# Fitting a Nanobody to a Mixed Polar and Aromatic Surface

How can a binder cover oily and charged groups that lie side by side? This site, on a virulence factor domain-containing protein from Chloroflexota, combines strands bearing tryptophans and glutamines with a helical stretch bearing aspartates. Nonpolar groups benefit from burial, while polar groups need partners to compensate for the water they lose.

The target sequence is: MATIRIMYWKEIPVQIQILDGPNSKSIQLDSRFQEGVDAIAMFDGSAGTDAYIDSWHWGKEQNITTNAETESKNLADQYNKNFPNDFVKRIRDLHRSGTRKPSPGAVDHWLN

The starting nanobody is: DVQLVESGGGLVQPGGSLRLSCAASESIFRYPLMAWYRQGPGEQRELVAVIFNNGRITYADSVKGRFTISRDNAKNMVYLLMSNLRPEDTAVYYCNRKRSSPWGQGTQVTVSS

Predicted complex (target, then binder):
Amino acid sequence: MATIRIMYWKEIPVQIQILDGPNSKSIQLDSRFQEGVDAIAMFDGSAGTDAYIDSWHWGKEQNITTNAETESKNLADQYNKNFPNDFVKRIRDLHRSGTRKPSPGAVDHWLN
Amino acid sequence: DVQLVESGGGLVQPGGSLRLSCAASESIFRYPLMAWYRQGPGEQRELVAVIFNNGRITYADSVKGRFTISRDNAKNMVYLLMSNLRPEDTAVYYCNRKRSSPWGQGTQVTVSS
């Protein structure tokens, strides 16, 4: 049985991983996501501190009952195409207003 | 819990090279990152190099251009190739997946003439 999980830095998705024994693989999201991590880490003071290293987490694993490769590619396409282009600005705004939740999945609803 | 064993340290002259190894007791592919740290005499432990699951690498400014981190997922190994060593590189070197995880014994690197 295969599972899918997302690697996040705080709330920012970066990579999708498929766990399927010897067939396990990773799909890197577009470079703008890692660039966003770097920008937010500088903004919130994480850069150059233990917080930067300690904030990499896997999200919840989801079991796959269909074609794992197809589902993972569709998920990656969804993030690459639909995750807001201005997500760095949105996170900065949430942080300044005190409403930021810097945890895996906290902003995934932005895909809609 | 993963067990991490550092090795490959030793005494070397300035300008020399060493390759450090970090053997993991389980698959390192499952961690978001692996890192090398060092602690010199009387110093706080500092980050030296990071290798991320996605292949991104970062280095402390003091070692850029001289040190190379790498990994072998099939062997569950992380490496640190150190070149052009200087006396200020003298330290106990540790690998870890994050600072809050348990530390191994480390491996001593001593650079002196």

Numbering is sequential along each chain and follows no antibody scheme. Every structure and binding outcome here is predicted, and none is measured. Each trial modifies the best design so far, the incumbent, and is compared with it. The starting nanobody has no reliably modelled position on the target.

## Across the three binding loops

Trial 1 makes the replacement Val50→Lys in the binder's CDR2, and predicted binding is weaker. A small nonpolar side chain becomes long and positively charged. Neither version docks convincingly, so there are no contacts to explain the result, and valine stays.

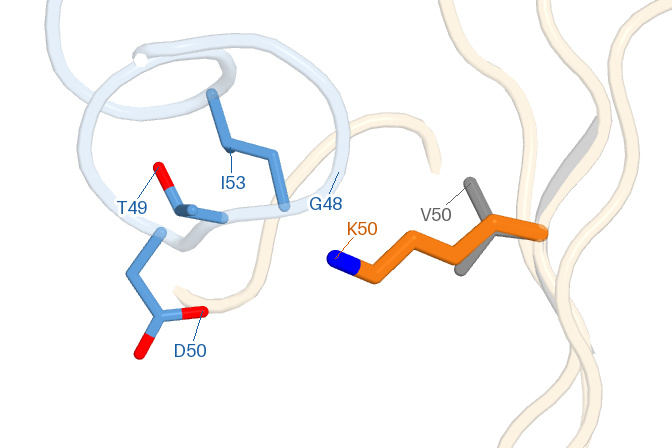
Val50→Lys near target Asp50 and Ile53, with the old binder laid onto the new pose, the old side chain gray, the new one orange and target residues blue. In every panel, a dashed line is a polar contact in that particular model; the text counts only contacts that most of the models share.

In trial 2, Phe29→Trp in CDR1 is predicted to bind worse. The larger ring system offers more surface, but the complex remains too uncertain to interpret. The starting design is still the incumbent.

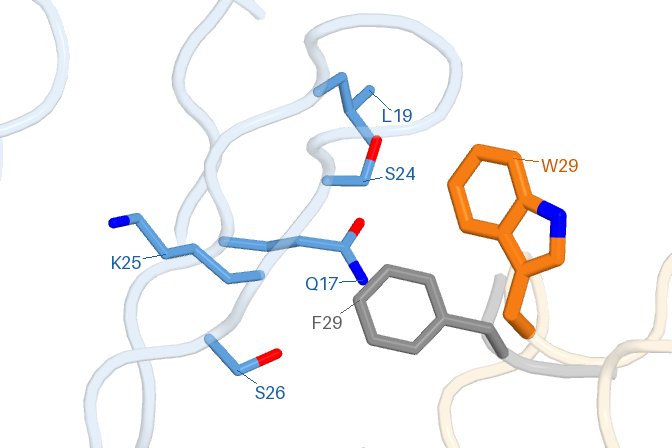
Phe29→Trp with target Gln17, Leu19 and Ser24.

Trial 3 introduces Arg99→Ala in CDR3, and the predicted effect is positive. A credible complex now emerges, in which the alanine rests against target Asp50 and its backbone hydrogen-bonds to target Asp54. Arginine might seem the natural partner for these acids, but a short side chain may let the backbone approach more closely. Ala99 is carried forward.

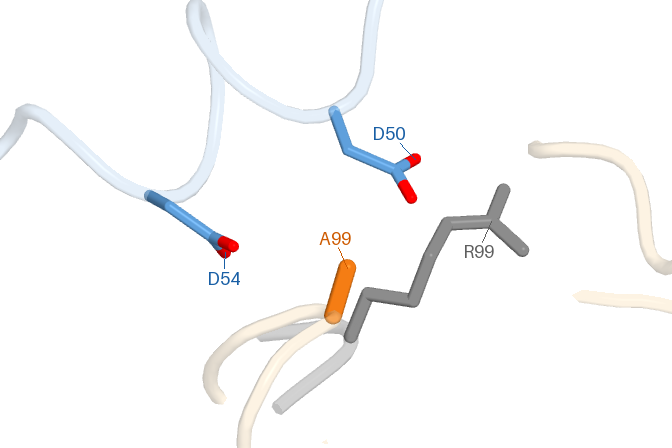
Arg99→Ala with target Asp50 and Asp54.

Trial 4 combines Phe29→Tyr, Asn54→Ser and Ala99→Arg, and predicted binding is weaker. In the incumbent, Phe29 lies against target Gln17 and Ser24, while Asn54 in CDR2 hydrogen-bonds to target Gln28. The variant loses its defined position. Restoring arginine is a plausible cause, given trial 3, but the other replacements may contribute, and none is kept.

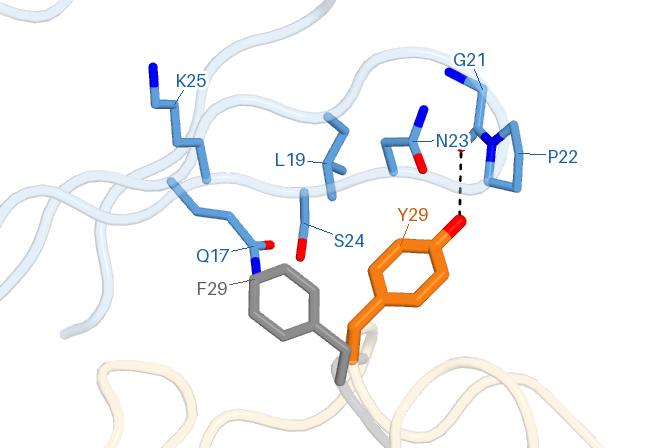
Phe29→Tyr with target Gln17, Leu19 and Ser24.

## CDR2 and the target's strands

With Asn53→His, trial 5 is predicted to bind much worse. The incumbent's asparagine hydrogen-bonds to target Gln17 and sits against target Trp58, whereas the histidine variant cannot be placed reliably. Histidine can also form hydrogen bonds, but its rigid ring may need more room than this spot offers.

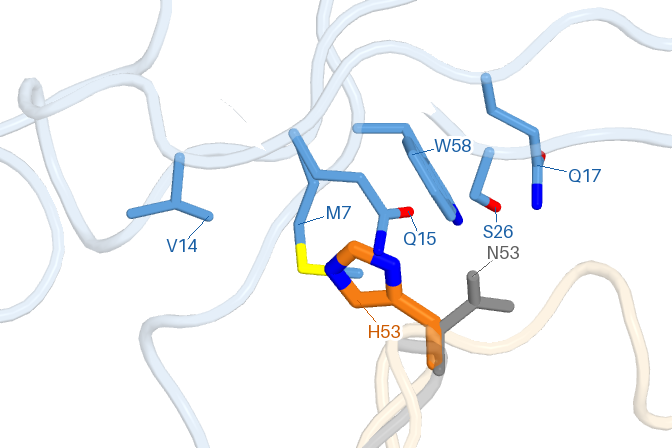
Asn53→His near target Gln17 and Trp58, with the variant laid onto the earlier design's pose.

Trial 6 tests Phe52→Ile, and the predicted effect is negative. The binder's phenylalanine rests on target Trp56, and without it the docking becomes uncertain. Isoleucine is also hydrophobic, but its branched shape probably matches the tryptophan less well than a flat ring does.

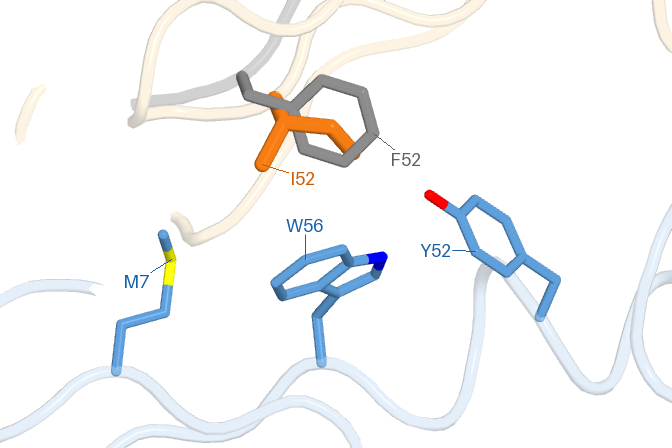
Phe52→Ile with target Met7, Tyr52 and Trp56.

For trial 7 the replacement is Asn53→Ser, and predicted binding is stronger. Serine keeps the contact with target Trp58 but, in this model, lacks the hydrogen bond to target Gln17. Meanwhile, binder Pro32 gains contact with target His57. A smaller residue may let the loops settle closer, which would also account for the histidine result. This design becomes the incumbent.

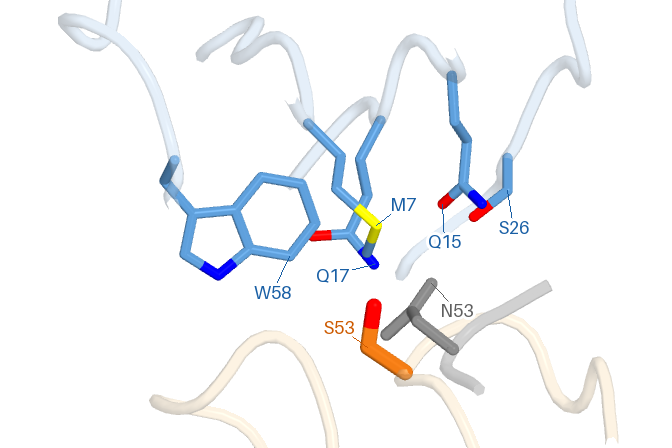
Asn53→Ser with target Gln15, Gln17 and Trp58.

## The CDR3 and CDR1 contacts

Trial 8 makes Lys98→Tyr in CDR3, and the design is predicted to bind far worse. Lysine lies against target Asp54, while tyrosine leaves the binder without a dependable placement. No salt bridge is modelled for the lysine, yet a flexible, positive side chain plausibly suits this acidic neighborhood better than a bulky neutral ring. Lysine stays.

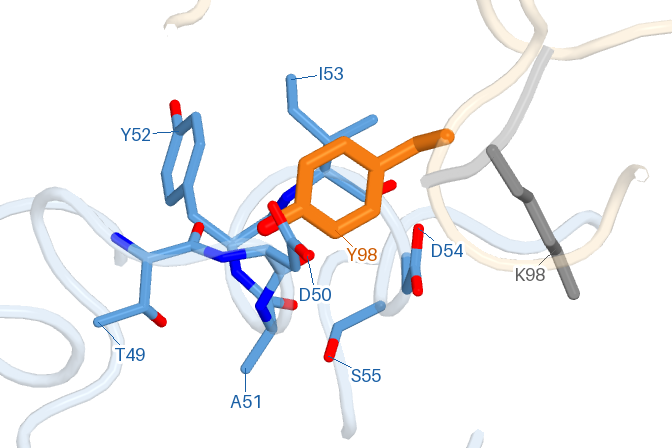
Lys98→Tyr near target Asp50, Ile53 and Asp54, with the variant laid onto the earlier design's pose.

Phe29→Leu, in trial 9, has a large positive predicted effect. The phenylalanine at this stage touches target Leu19 and Ser24. Leucine touches target Leu19 and Pro22, and its backbone forms a hydrogen bond to target Arg5. A smaller nonpolar group may free CDR1 to make that bond, a reading consistent with the earlier tryptophan and tyrosine variants. Leu29 joins the incumbent.

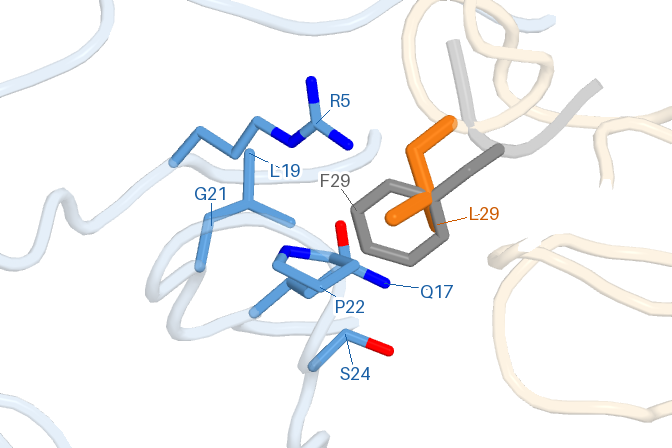
Phe29→Leu with target Arg5, Leu19, Pro22 and Ser24.

Trial 10 places leucine further along CDR1, Pro32→Leu, and predicted binding is much weaker. The proline nestles among target Met7, Trp56, His57 and Trp58, and the variant has no trustworthy binding arrangement. Proline restricts the backbone and presents a compact ring that sits well against aromatic groups. Leucine probably sacrifices both advantages.

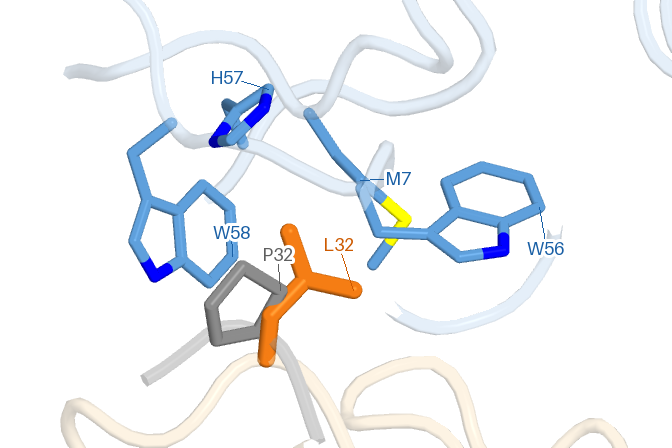
Pro32→Leu with target Met7, Trp56, His57 and Trp58.

## Around the tryptophans and glutamines

In trial 11, Phe52→Tyr is predicted to bind worse. The incumbent's phenylalanine now contacts both Met7 and Trp56 of the target, but tyrosine retains only Trp56. The added hydroxyl may shift the ring or be awkward to bury, so aromatic character alone appears insufficient.

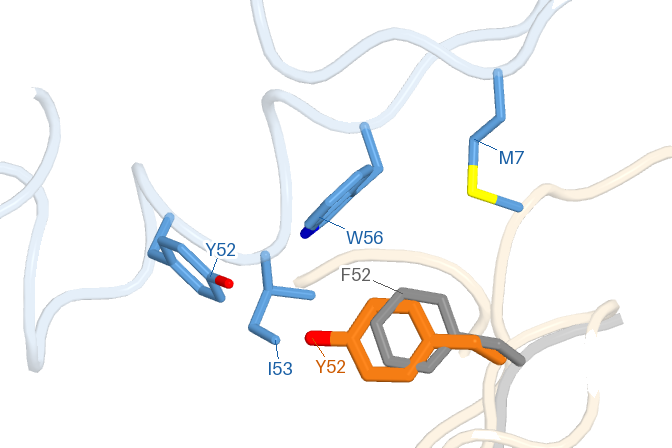
Phe52→Tyr with target Met7, Ile53 and Trp56.

Trial 12 joins Tyr31→Gln, Pro32→Leu and Asn54→Ile, and the predicted effect is strongly negative. Beforehand, Tyr31 grazes target Trp58, Pro32 occupies its cluster, and Asn54 leans on target Gln15. Afterward the complex is unresolved. Since Pro32→Leu does great harm alone, this trial says little about the other two replacements.

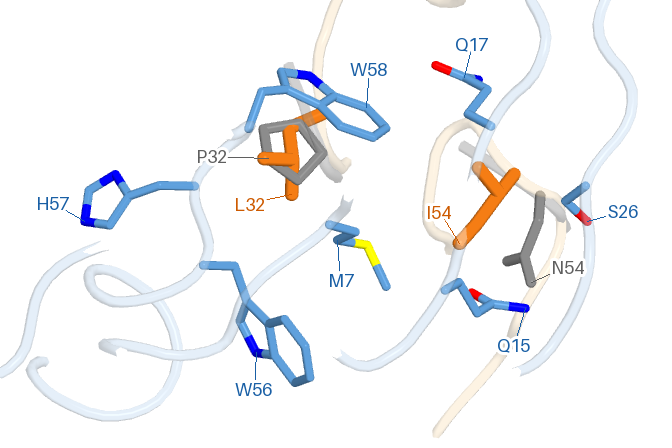
Pro32→Leu and Asn54→Ile with target Met7, Gln15, Trp56, His57 and Trp58.

Trial 13 brings together Tyr31→Phe, Asn54→Gln and Thr58→Ile, and predicted binding is stronger. Binder position 31 still only brushes target Trp58, position 54 still meets target Gln15, and position 58 in CDR2 makes no consistent contact in either form. The new feature is a hydrogen bond from the unchanged binder Arg56 to target Gln34. A small adjustment of the loops could be responsible, but no single replacement can be credited. All three are carried forward.

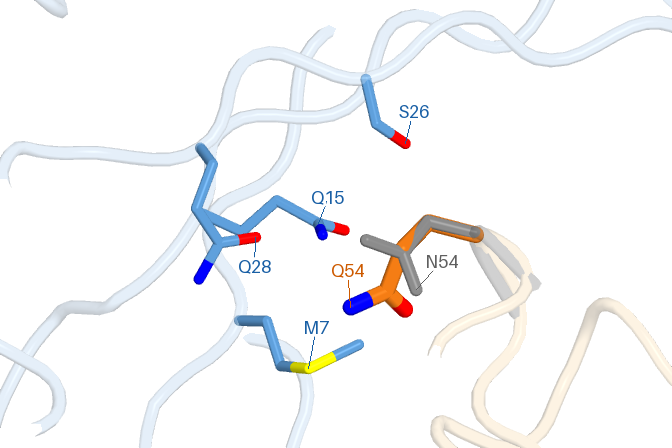
Asn54→Gln with target Gln15, Ser26 and Gln28.

Gln54→Asp, in trial 14, leaves predicted binding essentially unchanged. Aspartate preserves the contact with target Gln15 and adds a hydrogen bond to it. The cost of drawing a charged group out of water may cancel that gain. The incumbent keeps glutamine.

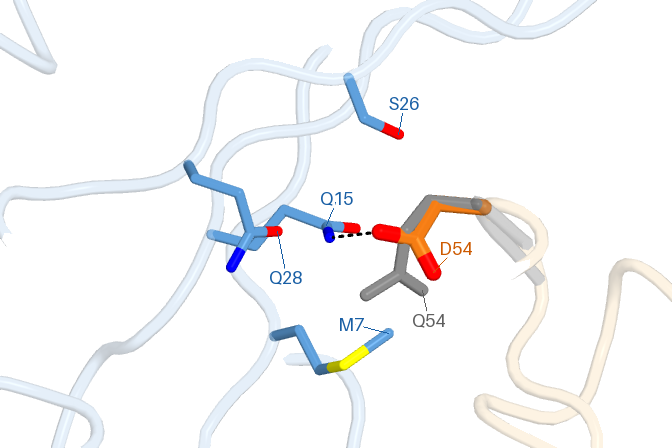
Gln54→Asp with target Gln15, Ser26 and Gln28.

Trial 15 tests Phe31→Ile, and the variant is predicted to bind much worse. Phenylalanine has only a glancing contact with target Trp58, yet with isoleucine the binder no longer docks reliably. So light a contact does not explain the loss. An aromatic ring here may instead support the shape of CDR1.

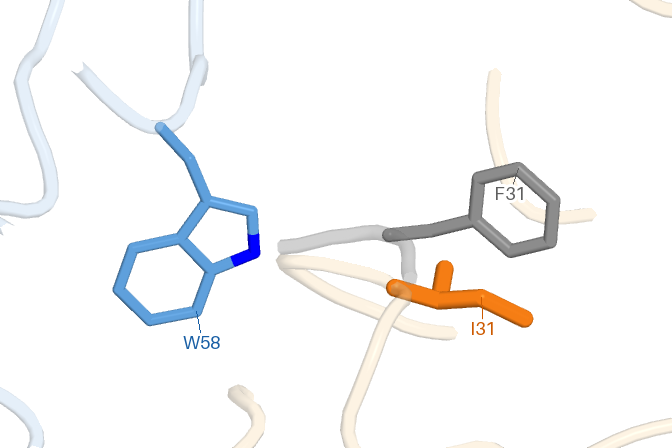
Phe31→Ile with target Trp58.

Trial 16 combines Phe31→Tyr, Phe52→Arg and Ser53→Tyr, and predicted binding is far weaker. Position 31 continues to skim target Trp58. Arginine keeps phenylalanine's contacts with target Met7 and Trp56 and adds a hydrogen bond to target Gln34. The incumbent's Ser53 by now hydrogen-bonds to target Gln17, whereas tyrosine lies against target Gln17 and Trp58, bonding to Ser24 and, through its backbone, to Gln15.

The binder's neighboring residues rearrange too. Gln54 trades its packing against target Gln15 for a backbone hydrogen bond to it and a bond to target Ser26, while Arg56 loses its bond to target Gln34. New hydrogen bonds thus need not improve a design. Crowding at position 53 or a partly buried charge at 52 could outweigh them, though the effects cannot be separated.

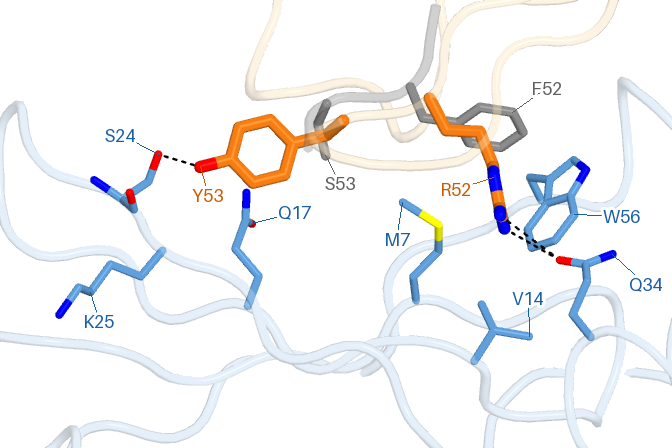
Ser53→Tyr and Phe52→Arg with target Met7, Gln17, Ser24, Gln34 and Trp56.

In trial 17, Phe52→Leu has a large negative predicted effect. Leucine still reaches target Trp56 but loses phenylalanine's contact with target Met7. Together with the other variants at this position, this suggests that spanning both residues with a flat, nonpolar ring is what matters. Phenylalanine stays.

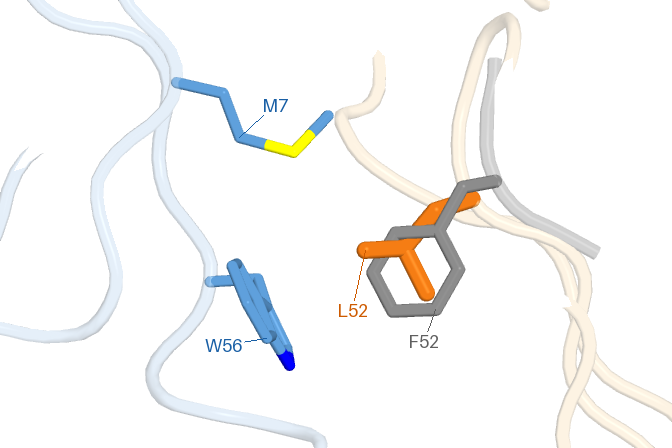
Phe52→Leu with target Met7 and Trp56.

## The assembled interface

The best design overall comes from trial 13 and carries Phe29→Leu, Tyr31→Phe, Asn53→Ser, Asn54→Gln, Thr58→Ile and Arg99→Ala. It is predicted to bind far better than the starting nanobody, and its interface is modelled with confidence.

Its sequence is: DVQLVESGGGLVQPGGSLRLSCAASESILRFPLMAWYRQGPGEQRELVAVIFSQGRIIYADSVKGRFTISRDNAKNMVYLLMSNLRPEDTAVYYCNRKASSPWGQGTQVTVSS

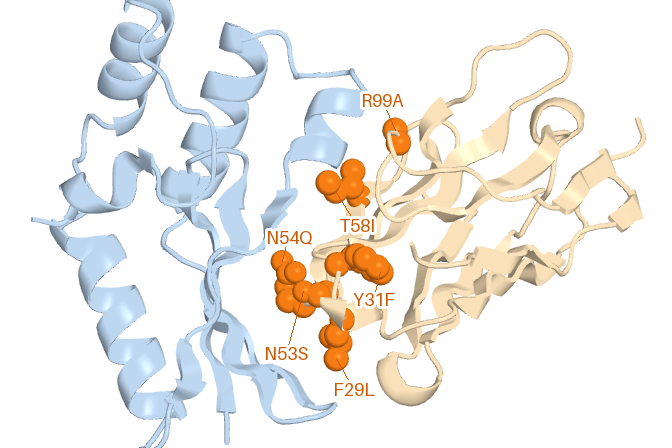
The whole final complex, with the target pale blue, the binder pale orange and side chains that differ from the start as orange spheres.

## What this target wants from a binder

The predictions favor close nonpolar coverage of the target's patch of Met7, Trp56, His57 and Trp58. Binder Pro32 and Phe52 supply it, and every variant that replaces either fares worse. An aromatic residue at binder position 31 also appears important, despite its light contact. Binder Leu33, Leu47 and Val50 extend the coverage to target Ile53, although only Val50 is probed here.

At the acidic helix, the models favor a small residue at binder position 99 and lysine over tyrosine at 98. Binder Ala99 and Ser100 hydrogen-bond to target Asp54, while the framework's Arg45 forms a salt bridge with target Asp50.

Along the strands, they favor leucine at binder position 29, whose backbone bonds to target Arg5, and a small polar residue at 53, facing target Gln17. Position 54 accepts glutamine or aspartate beside target Gln15, and binder Arg56 reaches target Gln34 in a helix.

The predictions argue against bulky rings at binder positions 29, 53 and 98, arginine at 99, and aliphatic substitutes for the rings at 31, 32 and 52. On this surface, they reward a fitting shape more consistently than an extra hydrogen bond.